# Editing a minibinder against a bacterial LprI-domain protein

The surface our binder covers is mostly helical, with a short loop at one side, and mixes acidic side chains with nonpolar ones. It belongs to a bacterial protein annotated as containing a lysozyme inhibitor LprI N-terminal domain, and the sequence here may be just one domain. The minibinder has 94 residues and meets it mainly through β-strands.

Target sequence: MQQLESLYRQGYQSEVVDRTLEKMIALENAQTRRELEIIEADLQVYERQYQMTSRDFQERFHDGELGDGADYFEWSALCDMAQILRERLHALQSER

Starting binder: SSASYKKKKLTRGGYTATVIVWSTPDDLIVFARATVKGKDGKKVRLTAKAVFDKADPGKRTIEFERSGRLPEEVLAEAKAALEAIVEKAYRLEQ

In silico complex, binder last:
Amino acid sequence: MQQLESLYRQGYQSEVVDRTLEKMIALENAQTRRELEIIEADLQVYERQYQMTSRDFQERFHDGELGDGADYFEWSALCDMAQILRERLHALQSER
Amino acid sequence: SSASYKKKKLTRGGYTATVIVWSTPDDLIVFARATVKGKDGKKVRLTAKAVFDKADPGKRTIEFERSGRLPEEVLAEAKAALEAIVEKAYRLEQ
């Protein structure tokens, strides 16, 4: 009887571990989305200021067309940050 | 600004870089850019992108991007300076 009870508890603990992992993934997903929203808002400020999409900016920046400004470095870094976060969101969705 | 990153300037090896430090739950990510003069006097942007794993400090990556060509010796010198700057930025966050 003790062996049967032990096996039953192991199955219960496995279900608790699975539920806990699901909650952790959902929390990480929510945190990632929140930070992406913040970064995207900062990108929109630059897009309005320079009347240019971040996509067009990156192409011109990499081609050397825009020169070497402090704003341009920060704008480019924000683009890279946003891409990292988008890739993380995609990976978290795939883990489900 | 409400972003979760810091911006600063650091100087090493005769190079001054603008540095962006971005802390996530898992990583410290450092972007560092310097303007480097080539042999012909033209300016080339050299950017280091470094990722430091918070769970395993021995795991880090540094990648470089440049906007143009540089003499090999100048490029090596600038890369070494940016590596030192990135490592300094990491140490300042500890």

All structures and binding outcomes here come from computer prediction, with nothing measured. Each step makes an edit to the binder and compares the variant with the incumbent, the best design so far.

## Step 1: p.Lys49Ile

Q: Does p.Lys49Ile show enhanced predicted affinity over the incumbent?

A: No, diminished. Binder Lys49, on strand 4, forms a salt bridge with target Asp80. Isoleucine is uncharged and finds no lasting partner, and binder Arg45 also stops resting against target Asp68. The lost charge pair is the likely cost. The starting design remains the incumbent.

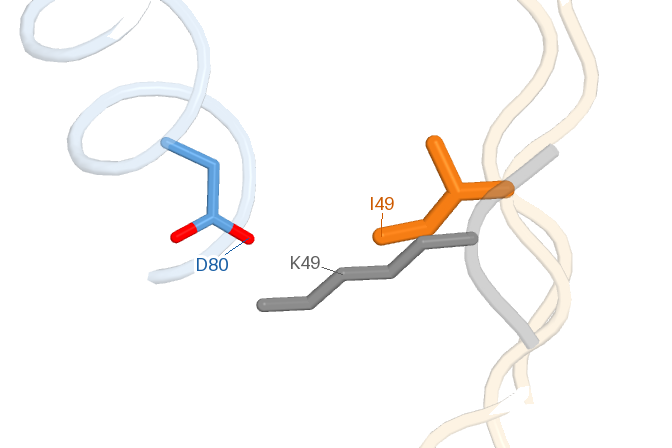
The p.Lys49Ile edit beside target Asp80, with the old side chain gray, the new one orange and target residues blue. Only one of the repeated predictions is pictured each time, with dashes for its possible hydrogen bonds; the discussion ignores those that don't recur across predictions.

## Step 2: p.Tyr5Val

Q: What is the predicted binding outcome of p.Tyr5Val?

A: A large reduction, so the edit is dropped. On strand 1, binder Tyr5 hydrogen-bonds to target Glu74 and lies against Glu74, Leu78 and Met81. Valine only grazes Glu74 and Leu78, and is probably too short to fill the space. Binder Ser4 and Trp22 also lose their hydrogen bonds to target Glu35.

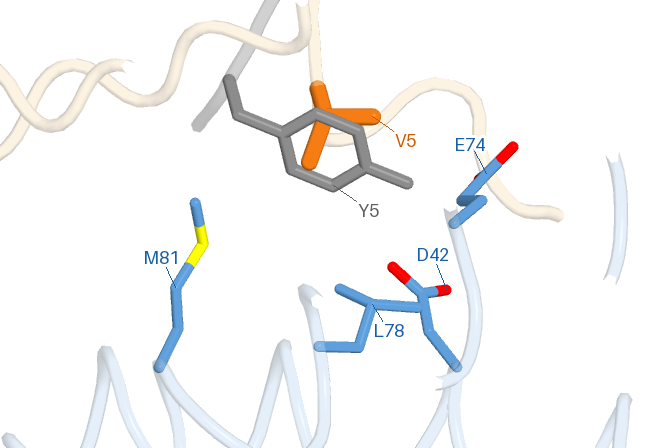
The p.Tyr5Val edit with target Asp42, Glu74, Leu78 and Met81.

## Step 3: p.Thr24Glu

Q: Is p.Thr24Glu predicted to be a poorer binder than the incumbent?

A: Yes, poorer, and it is set aside. Binder Thr24, on strand 2, just brushes target Arg88. Glutamate gains a salt bridge there and touches target Met81, but brings its negative charge close to target Glu35, which loses its hydrogen bonds from binder Ser4 and Trp22. Repulsion and crowding may outweigh the new bridge.

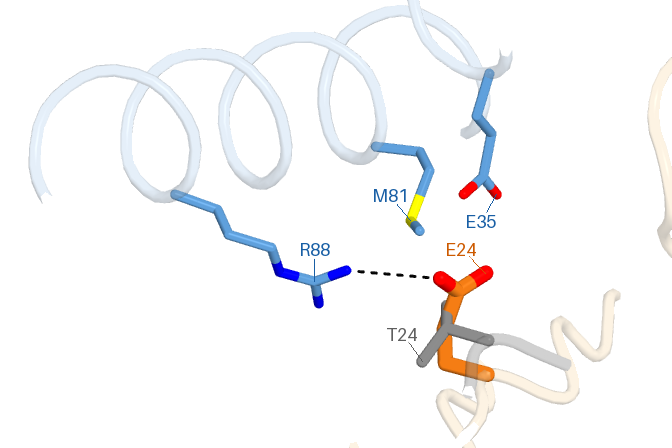
The p.Thr24Glu edit with target Glu35, Met81 and Arg88.

## Step 4: p.Phe31Leu

Q: Is p.Phe31Leu expected to harm or help binding?

A: It apparently does great harm, and the incumbent stays. From strand 3, binder Phe31 spans target Phe73, Ala77, Asp80 and Met81. Leucine keeps only Ala77 and Met81, while neighbouring contacts rearrange. Leucine is nonpolar too, so what is missing is probably the breadth of the flat ring and its contact with the target's aromatic Phe73.

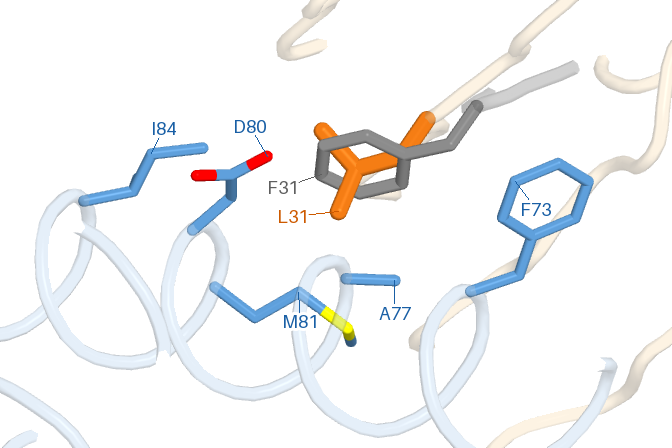
The p.Phe31Leu edit with target Phe73, Ala77, Asp80, Met81 and Ile84.

## Step 5: p.Lys7Arg

Q: Should p.Lys7Arg be considered a predicted gain-of-binding variant?

A: No, it is about neutral. Binder Lys7, on strand 1, forms a salt bridge with target Glu74, and arginine does the same. Either long, positive side chain seems able to do the job. The incumbent keeps lysine.

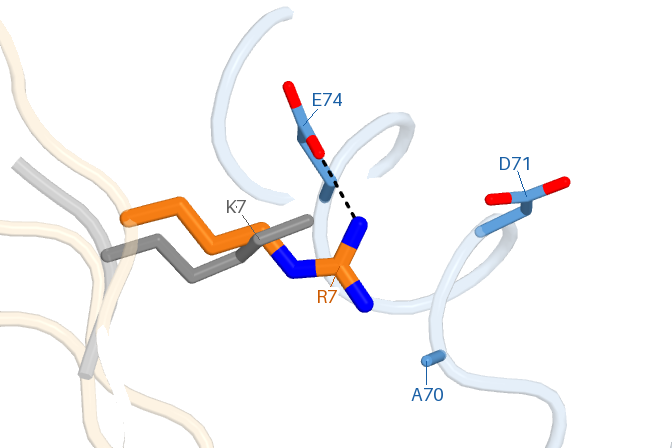
The p.Lys7Arg edit with target Ala70, Asp71 and Glu74.

## Step 6: p.Ile20Leu

Q: Could you say whether p.Ile20Leu is favourable for predicted binding?

A: It is neither favourable nor harmful, and is not adopted. Binder Ile20, on strand 2, sits against target Phe73 and Glu74, as does leucine. Some contacts shift, with binder Ser4 trading its hydrogen bond from target Glu35 to Asp42. A nonpolar side chain of equal size appears to serve, despite its different branching.

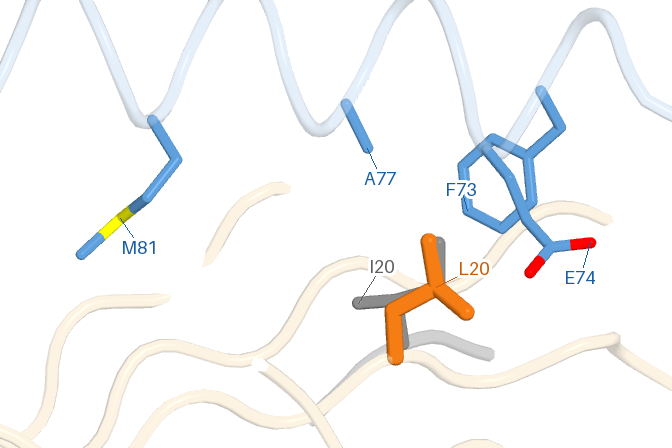
The p.Ile20Leu edit with target Phe73, Glu74, Ala77 and Met81.

## Step 7: p.Phe31Ile

Q: Does p.Phe31Ile show enhanced predicted affinity over the incumbent?

A: No, greatly diminished, and phenylalanine stays. The binder's ring covers target Phe73, Ala77, Asp80 and Met81, whereas the isoleucine variant cannot be placed reliably on the target, leaving no new contacts to read. Together with leucine, this suggests that a branched aliphatic group cannot replace the ring.

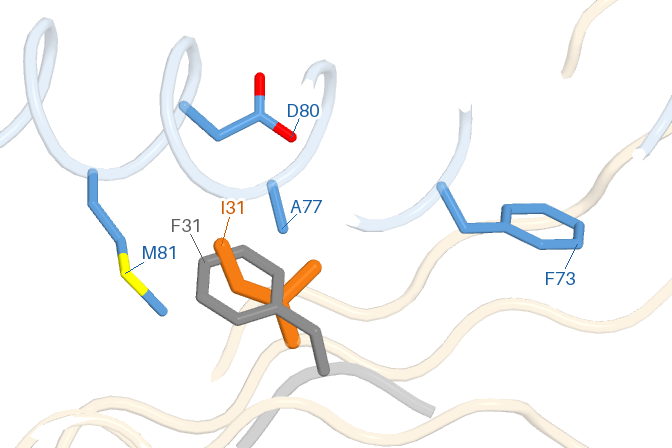
The p.Phe31Ile edit with target Phe73, Ala77, Asp80 and Met81.

## Step 8: p.Phe31His

Q: What is the predicted binding outcome of p.Phe31His?

A: A reduction, though milder than with leucine or isoleucine. Histidine at binder position 31 keeps the contact with target Phe73 but gives up Ala77, Asp80 and Met81. A flat ring seems to earn partial credit, while this smaller, more polar one covers too little of the patch. The incumbent stands.

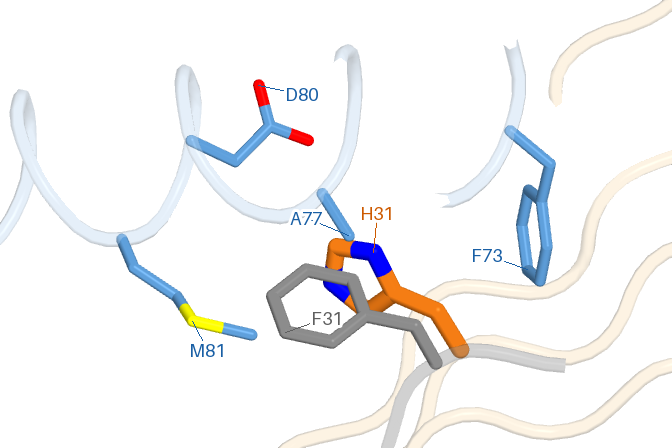
The p.Phe31His edit with target Phe73, Ala77, Asp80 and Met81.

## Step 9: p.Tyr5His

Q: Is p.Tyr5His predicted to be a poorer binder than the incumbent?

A: Yes, poorer, so it is not kept. Like the binder's tyrosine, histidine hydrogen-bonds to target Glu74 and touches Glu74 and Leu78, but it misses Met81. Binder Ser4 and Trp22 again lose their bonds to target Glu35. The hydrogen bond to Glu74 is apparently not enough, and histidine may offer too little nonpolar surface.

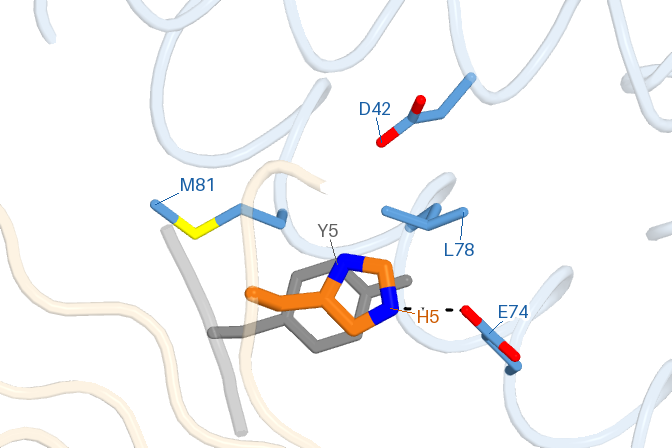
The p.Tyr5His edit with target Asp42, Glu74, Leu78 and Met81.

## Step 10: p.Ile20Val

Q: Is p.Ile20Val expected to harm or help binding?

A: It looks very harmful, and is discarded. Binder Ile20 rests on target Phe73 and Glu74, but with valine the prediction settles on no trustworthy arrangement of the complex. Valine is only a carbon smaller. Since leucine is tolerated, side-chain reach may matter more here than branching.

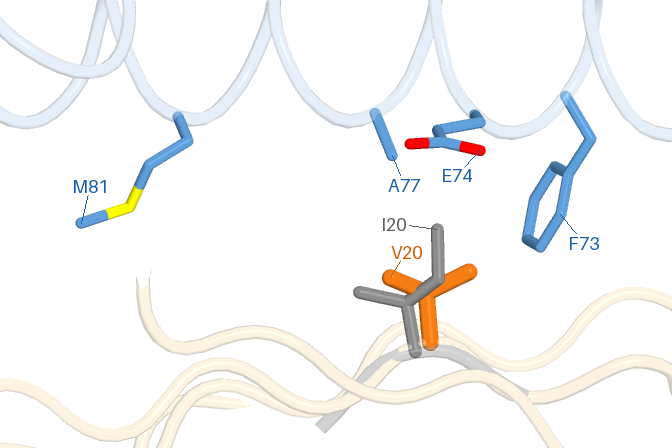
The p.Ile20Val edit with target Phe73, Glu74, Ala77 and Met81.

## Step 11: p.Thr24Tyr

Q: Should p.Thr24Tyr be considered a predicted gain-of-binding variant?

A: No, it is predicted to lose binding heavily. Binder Thr24 makes only glancing contact with target Arg88, and the tyrosine variant's position on the target is uncertain, so contacts cannot explain the loss. Both larger replacements fare worse, which hints at limited room. Threonine stays.

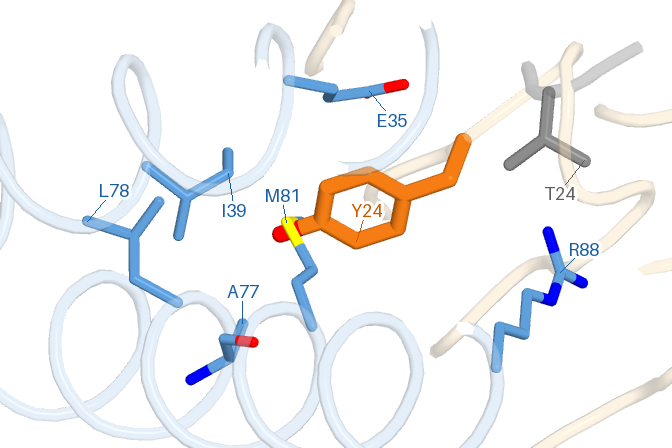
The p.Thr24Tyr variant laid onto the earlier design's pose, with target Glu35, Ile39, Ala77, Leu78, Met81 and Arg88.

## Step 12: p.Tyr5Lys

Q: Is p.Tyr5Lys a favourable change for predicted binding?

A: No, strongly unfavourable, and the incumbent holds. Lysine might in principle pair with target Glu74, the partner of binder Tyr5, but no dependable model of the complex emerges. Tyrosine also covers target Leu78 and Met81, and a charged group may be poorly suited to those nonpolar neighbours.

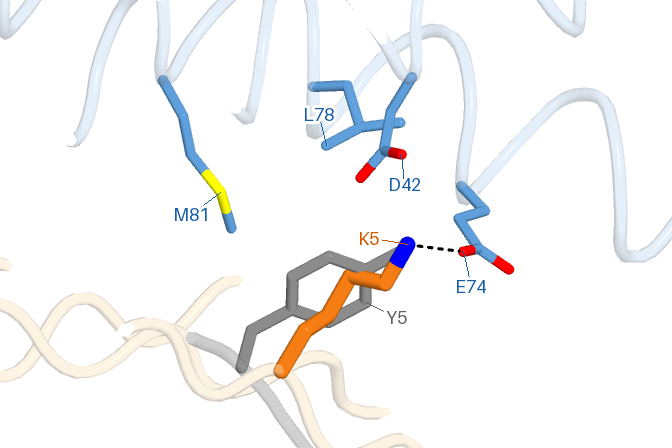
The p.Tyr5Lys edit with target Asp42, Glu74, Leu78 and Met81.

## Step 13: p.Asp27Glu

Q: Does p.Asp27Glu show enhanced predicted affinity over the incumbent?

A: No, diminished, so aspartate stays. Binder Asp27, on strand 3, forms a salt bridge with target Arg88, which glutamate preserves. Elsewhere, binder Ser4 loses target Glu35, Tyr5 loses target Met81, and Trp22 exchanges target Ile84 for Ile39. The longer side chain may keep its bridge by nudging the binder out of position.

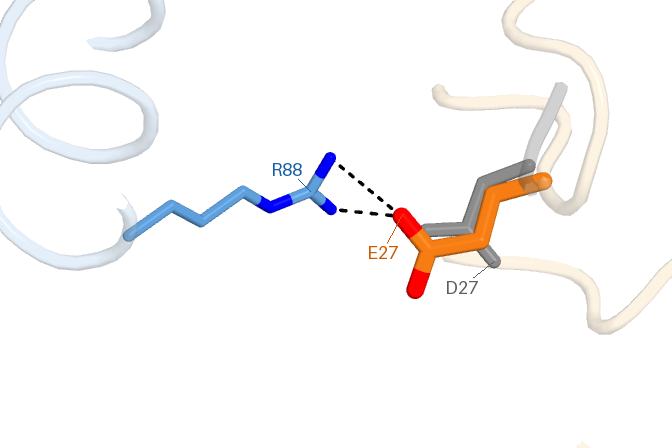
The p.Asp27Glu edit with target Arg88.

## Step 14: p.Thr18Arg

Q: What is the predicted binding outcome of p.Thr18Arg?

A: An improvement, and this variant becomes the incumbent. Binder Thr18, on strand 2, touches target Phe73. Arginine keeps that contact and extends to target Ala70. Its long stem probably covers more surface, and its positive charge may suit this acidic region, although it forms no salt bridge in this model.

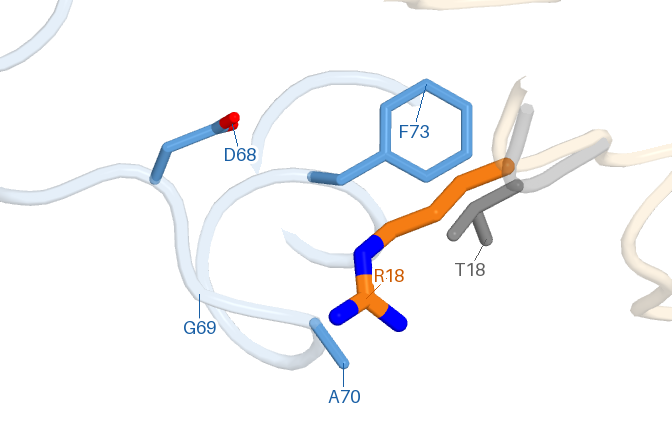
The p.Thr18Arg edit with target Asp68, Gly69, Ala70 and Phe73.

## Step 15: p.Tyr5Met

Q: Is p.Tyr5Met predicted to be a poorer binder than the incumbent, which now carries Arg18?

A: No, roughly equivalent, and tyrosine is retained. Methionine lies against target Glu74 and Leu78, without tyrosine's hydrogen bond to Glu74 or its contact with Met81. Neither seems essential in this background. Set beside valine, histidine and lysine, the result suggests that binder position 5 needs a sizeable, uncharged, largely nonpolar side chain.

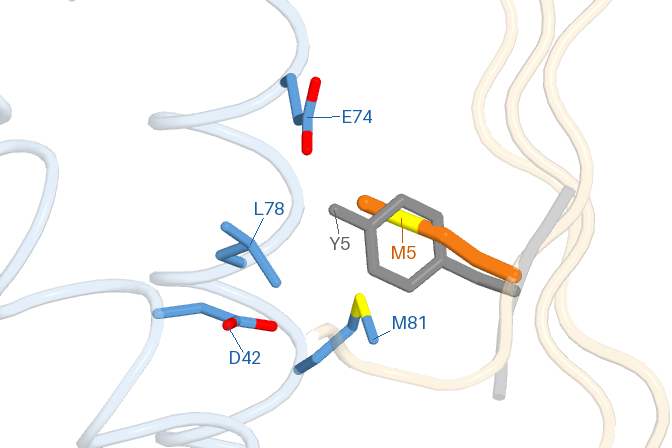
The p.Tyr5Met edit with target Asp42, Glu74, Leu78 and Met81.

## Step 16: p.Arg45Asn

Q: Is p.Arg45Asn expected to harm or help binding?

A: It apparently helps, and joins Arg18 in the new incumbent. Binder Arg45, on strand 4, hydrogen-bonds to the backbone of target Phe61 and leans on Phe61 and Asp68. Asparagine only skims target Gly67 and Asp68, but binder Arg18 now forms a salt bridge with Asp68. Removing a bulky positive neighbour may free Arg18 to reach it, so a residue can help by making fewer contacts itself.

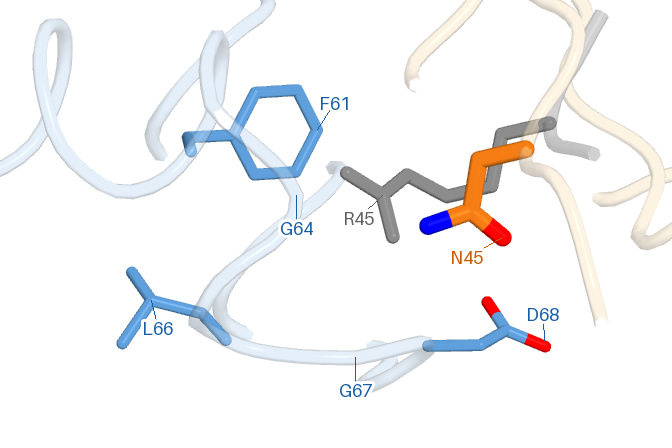
The p.Arg45Asn edit with target Phe61, Gly64, Leu66, Gly67 and Asp68.

## Step 17: p.Arg18Tyr

Q: Should p.Arg18Tyr be considered a predicted gain-of-binding variant?

A: No, it loses binding in the prediction, so Arg18 stays. Tyrosine preserves the contacts with target Ala70 and Phe73 but cannot form the salt bridge with target Asp68. Binder Arg33 also swaps its own bridge to Asp68 for a hydrogen bond to that residue's backbone, and binder Thr24 loses a hydrogen bond to target Arg88. Charge, as well as reach, seems to count at position 18.

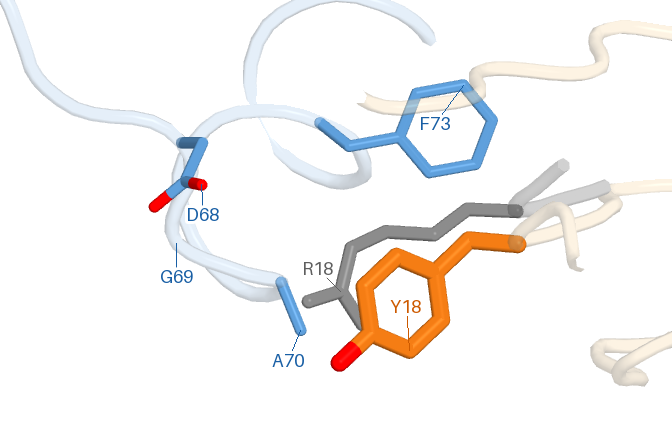
The p.Arg18Tyr edit with target Asp68, Gly69, Ala70 and Phe73.

## Step 18: p.Asp26His

Q: Would you call p.Asp26His favourable for predicted binding?

A: It is about neutral, and is not carried forward. Binder Asp26, in a loop, sits near the like-charged target Glu28. Histidine removes that repulsion, touching Glu28 and hydrogen-bonding to it. The contacts do not explain why this brings no gain, though water may screen charges at such a site.

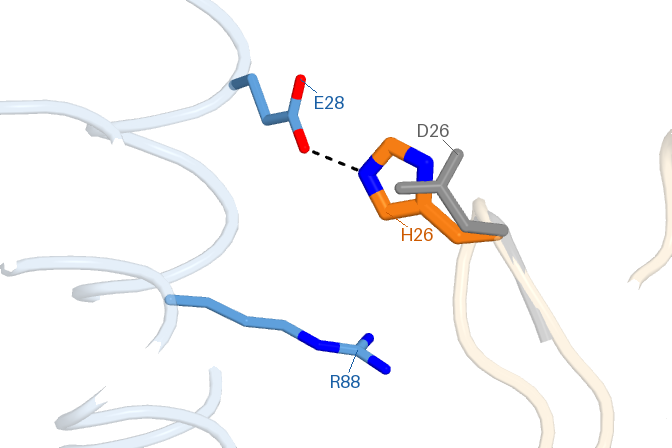
The p.Asp26His edit with target Glu28 and Arg88.

## Step 19: p.Thr35Val

Q: Does p.Thr35Val show enhanced predicted affinity over the incumbent?

A: No, comparable, so the incumbent is unchanged. Binder Thr35, on strand 3, hydrogen-bonds to target Asp68. Valine has a similar shape without the hydroxyl and simply rests against it. Binder Ser1 and Ser4 gain hydrogen bonds to target Asp42 and Glu35, respectively. The threonine's bond appears dispensable, or its loss is offset.

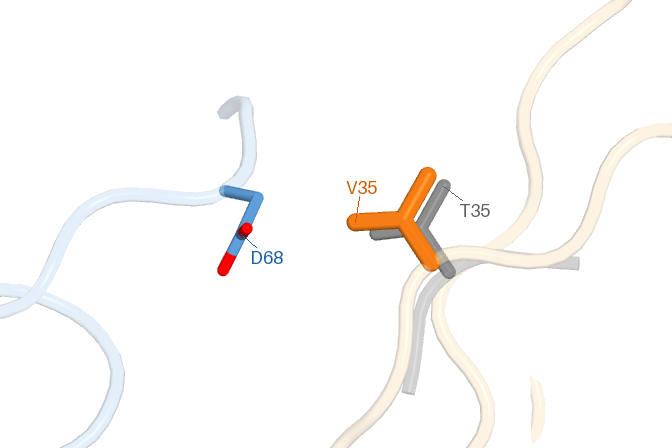
The p.Thr35Val edit with target Asp68.

## The resulting design

The best design overall carries p.Thr18Arg and p.Arg45Asn. It is predicted to bind far better than the starting design, and its interface is modelled with confidence.

Final binder: SSASYKKKKLTRGGYTARVIVWSTPDDLIVFARATVKGKDGKKVNLTAKAVFDKADPGKRTIEFERSGRLPEEVLAEAKAALEAIVEKAYRLEQ

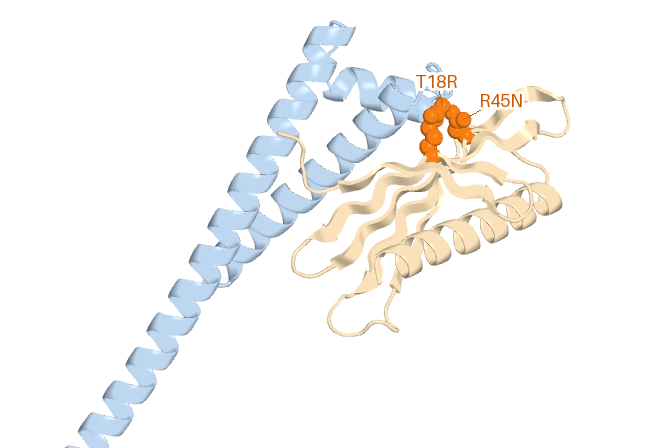
The whole final complex, with the target pale blue, the binder pale orange and the side chains that differ from the start as orange spheres.

## What this target wants from a binder

The predictions favor well-fitted nonpolar side chains over the target's helical stretch from Phe73 to Leu85. At binder position 31 they prefer phenylalanine to every alternative tried. Position 20 takes isoleucine or leucine, and position 5 takes tyrosine or methionine. Binder Trp22 covers target Met81, Ile84 and Leu85 and hydrogen-bonds to Glu35, though no edit tests it.

Around this core, the predictions favor complementary charges: lysine or arginine at binder position 7 for target Glu74, aspartate at 27 for target Arg88, and arginine at 18 for target Asp68. Asparagine at 45 is preferred to arginine alongside Arg18. The untested binder Arg33 also pairs with Asp68 and touches target Phe61 and Phe73. Lysine beats isoleucine at binder position 49 in the starting design, although its bridge to target Asp80 is not among the final contacts. Binder positions 26 and 35 tolerate the edits tried.

The predictions argue against valine at binder positions 5 and 20, histidine or lysine at 5, giving up the phenyl ring at 31, enlarging Thr24 and lengthening Asp27. They also favor judging an edit by the whole interface, since a new salt bridge can accompany a worse design and a surrendered hydrogen bond a better one.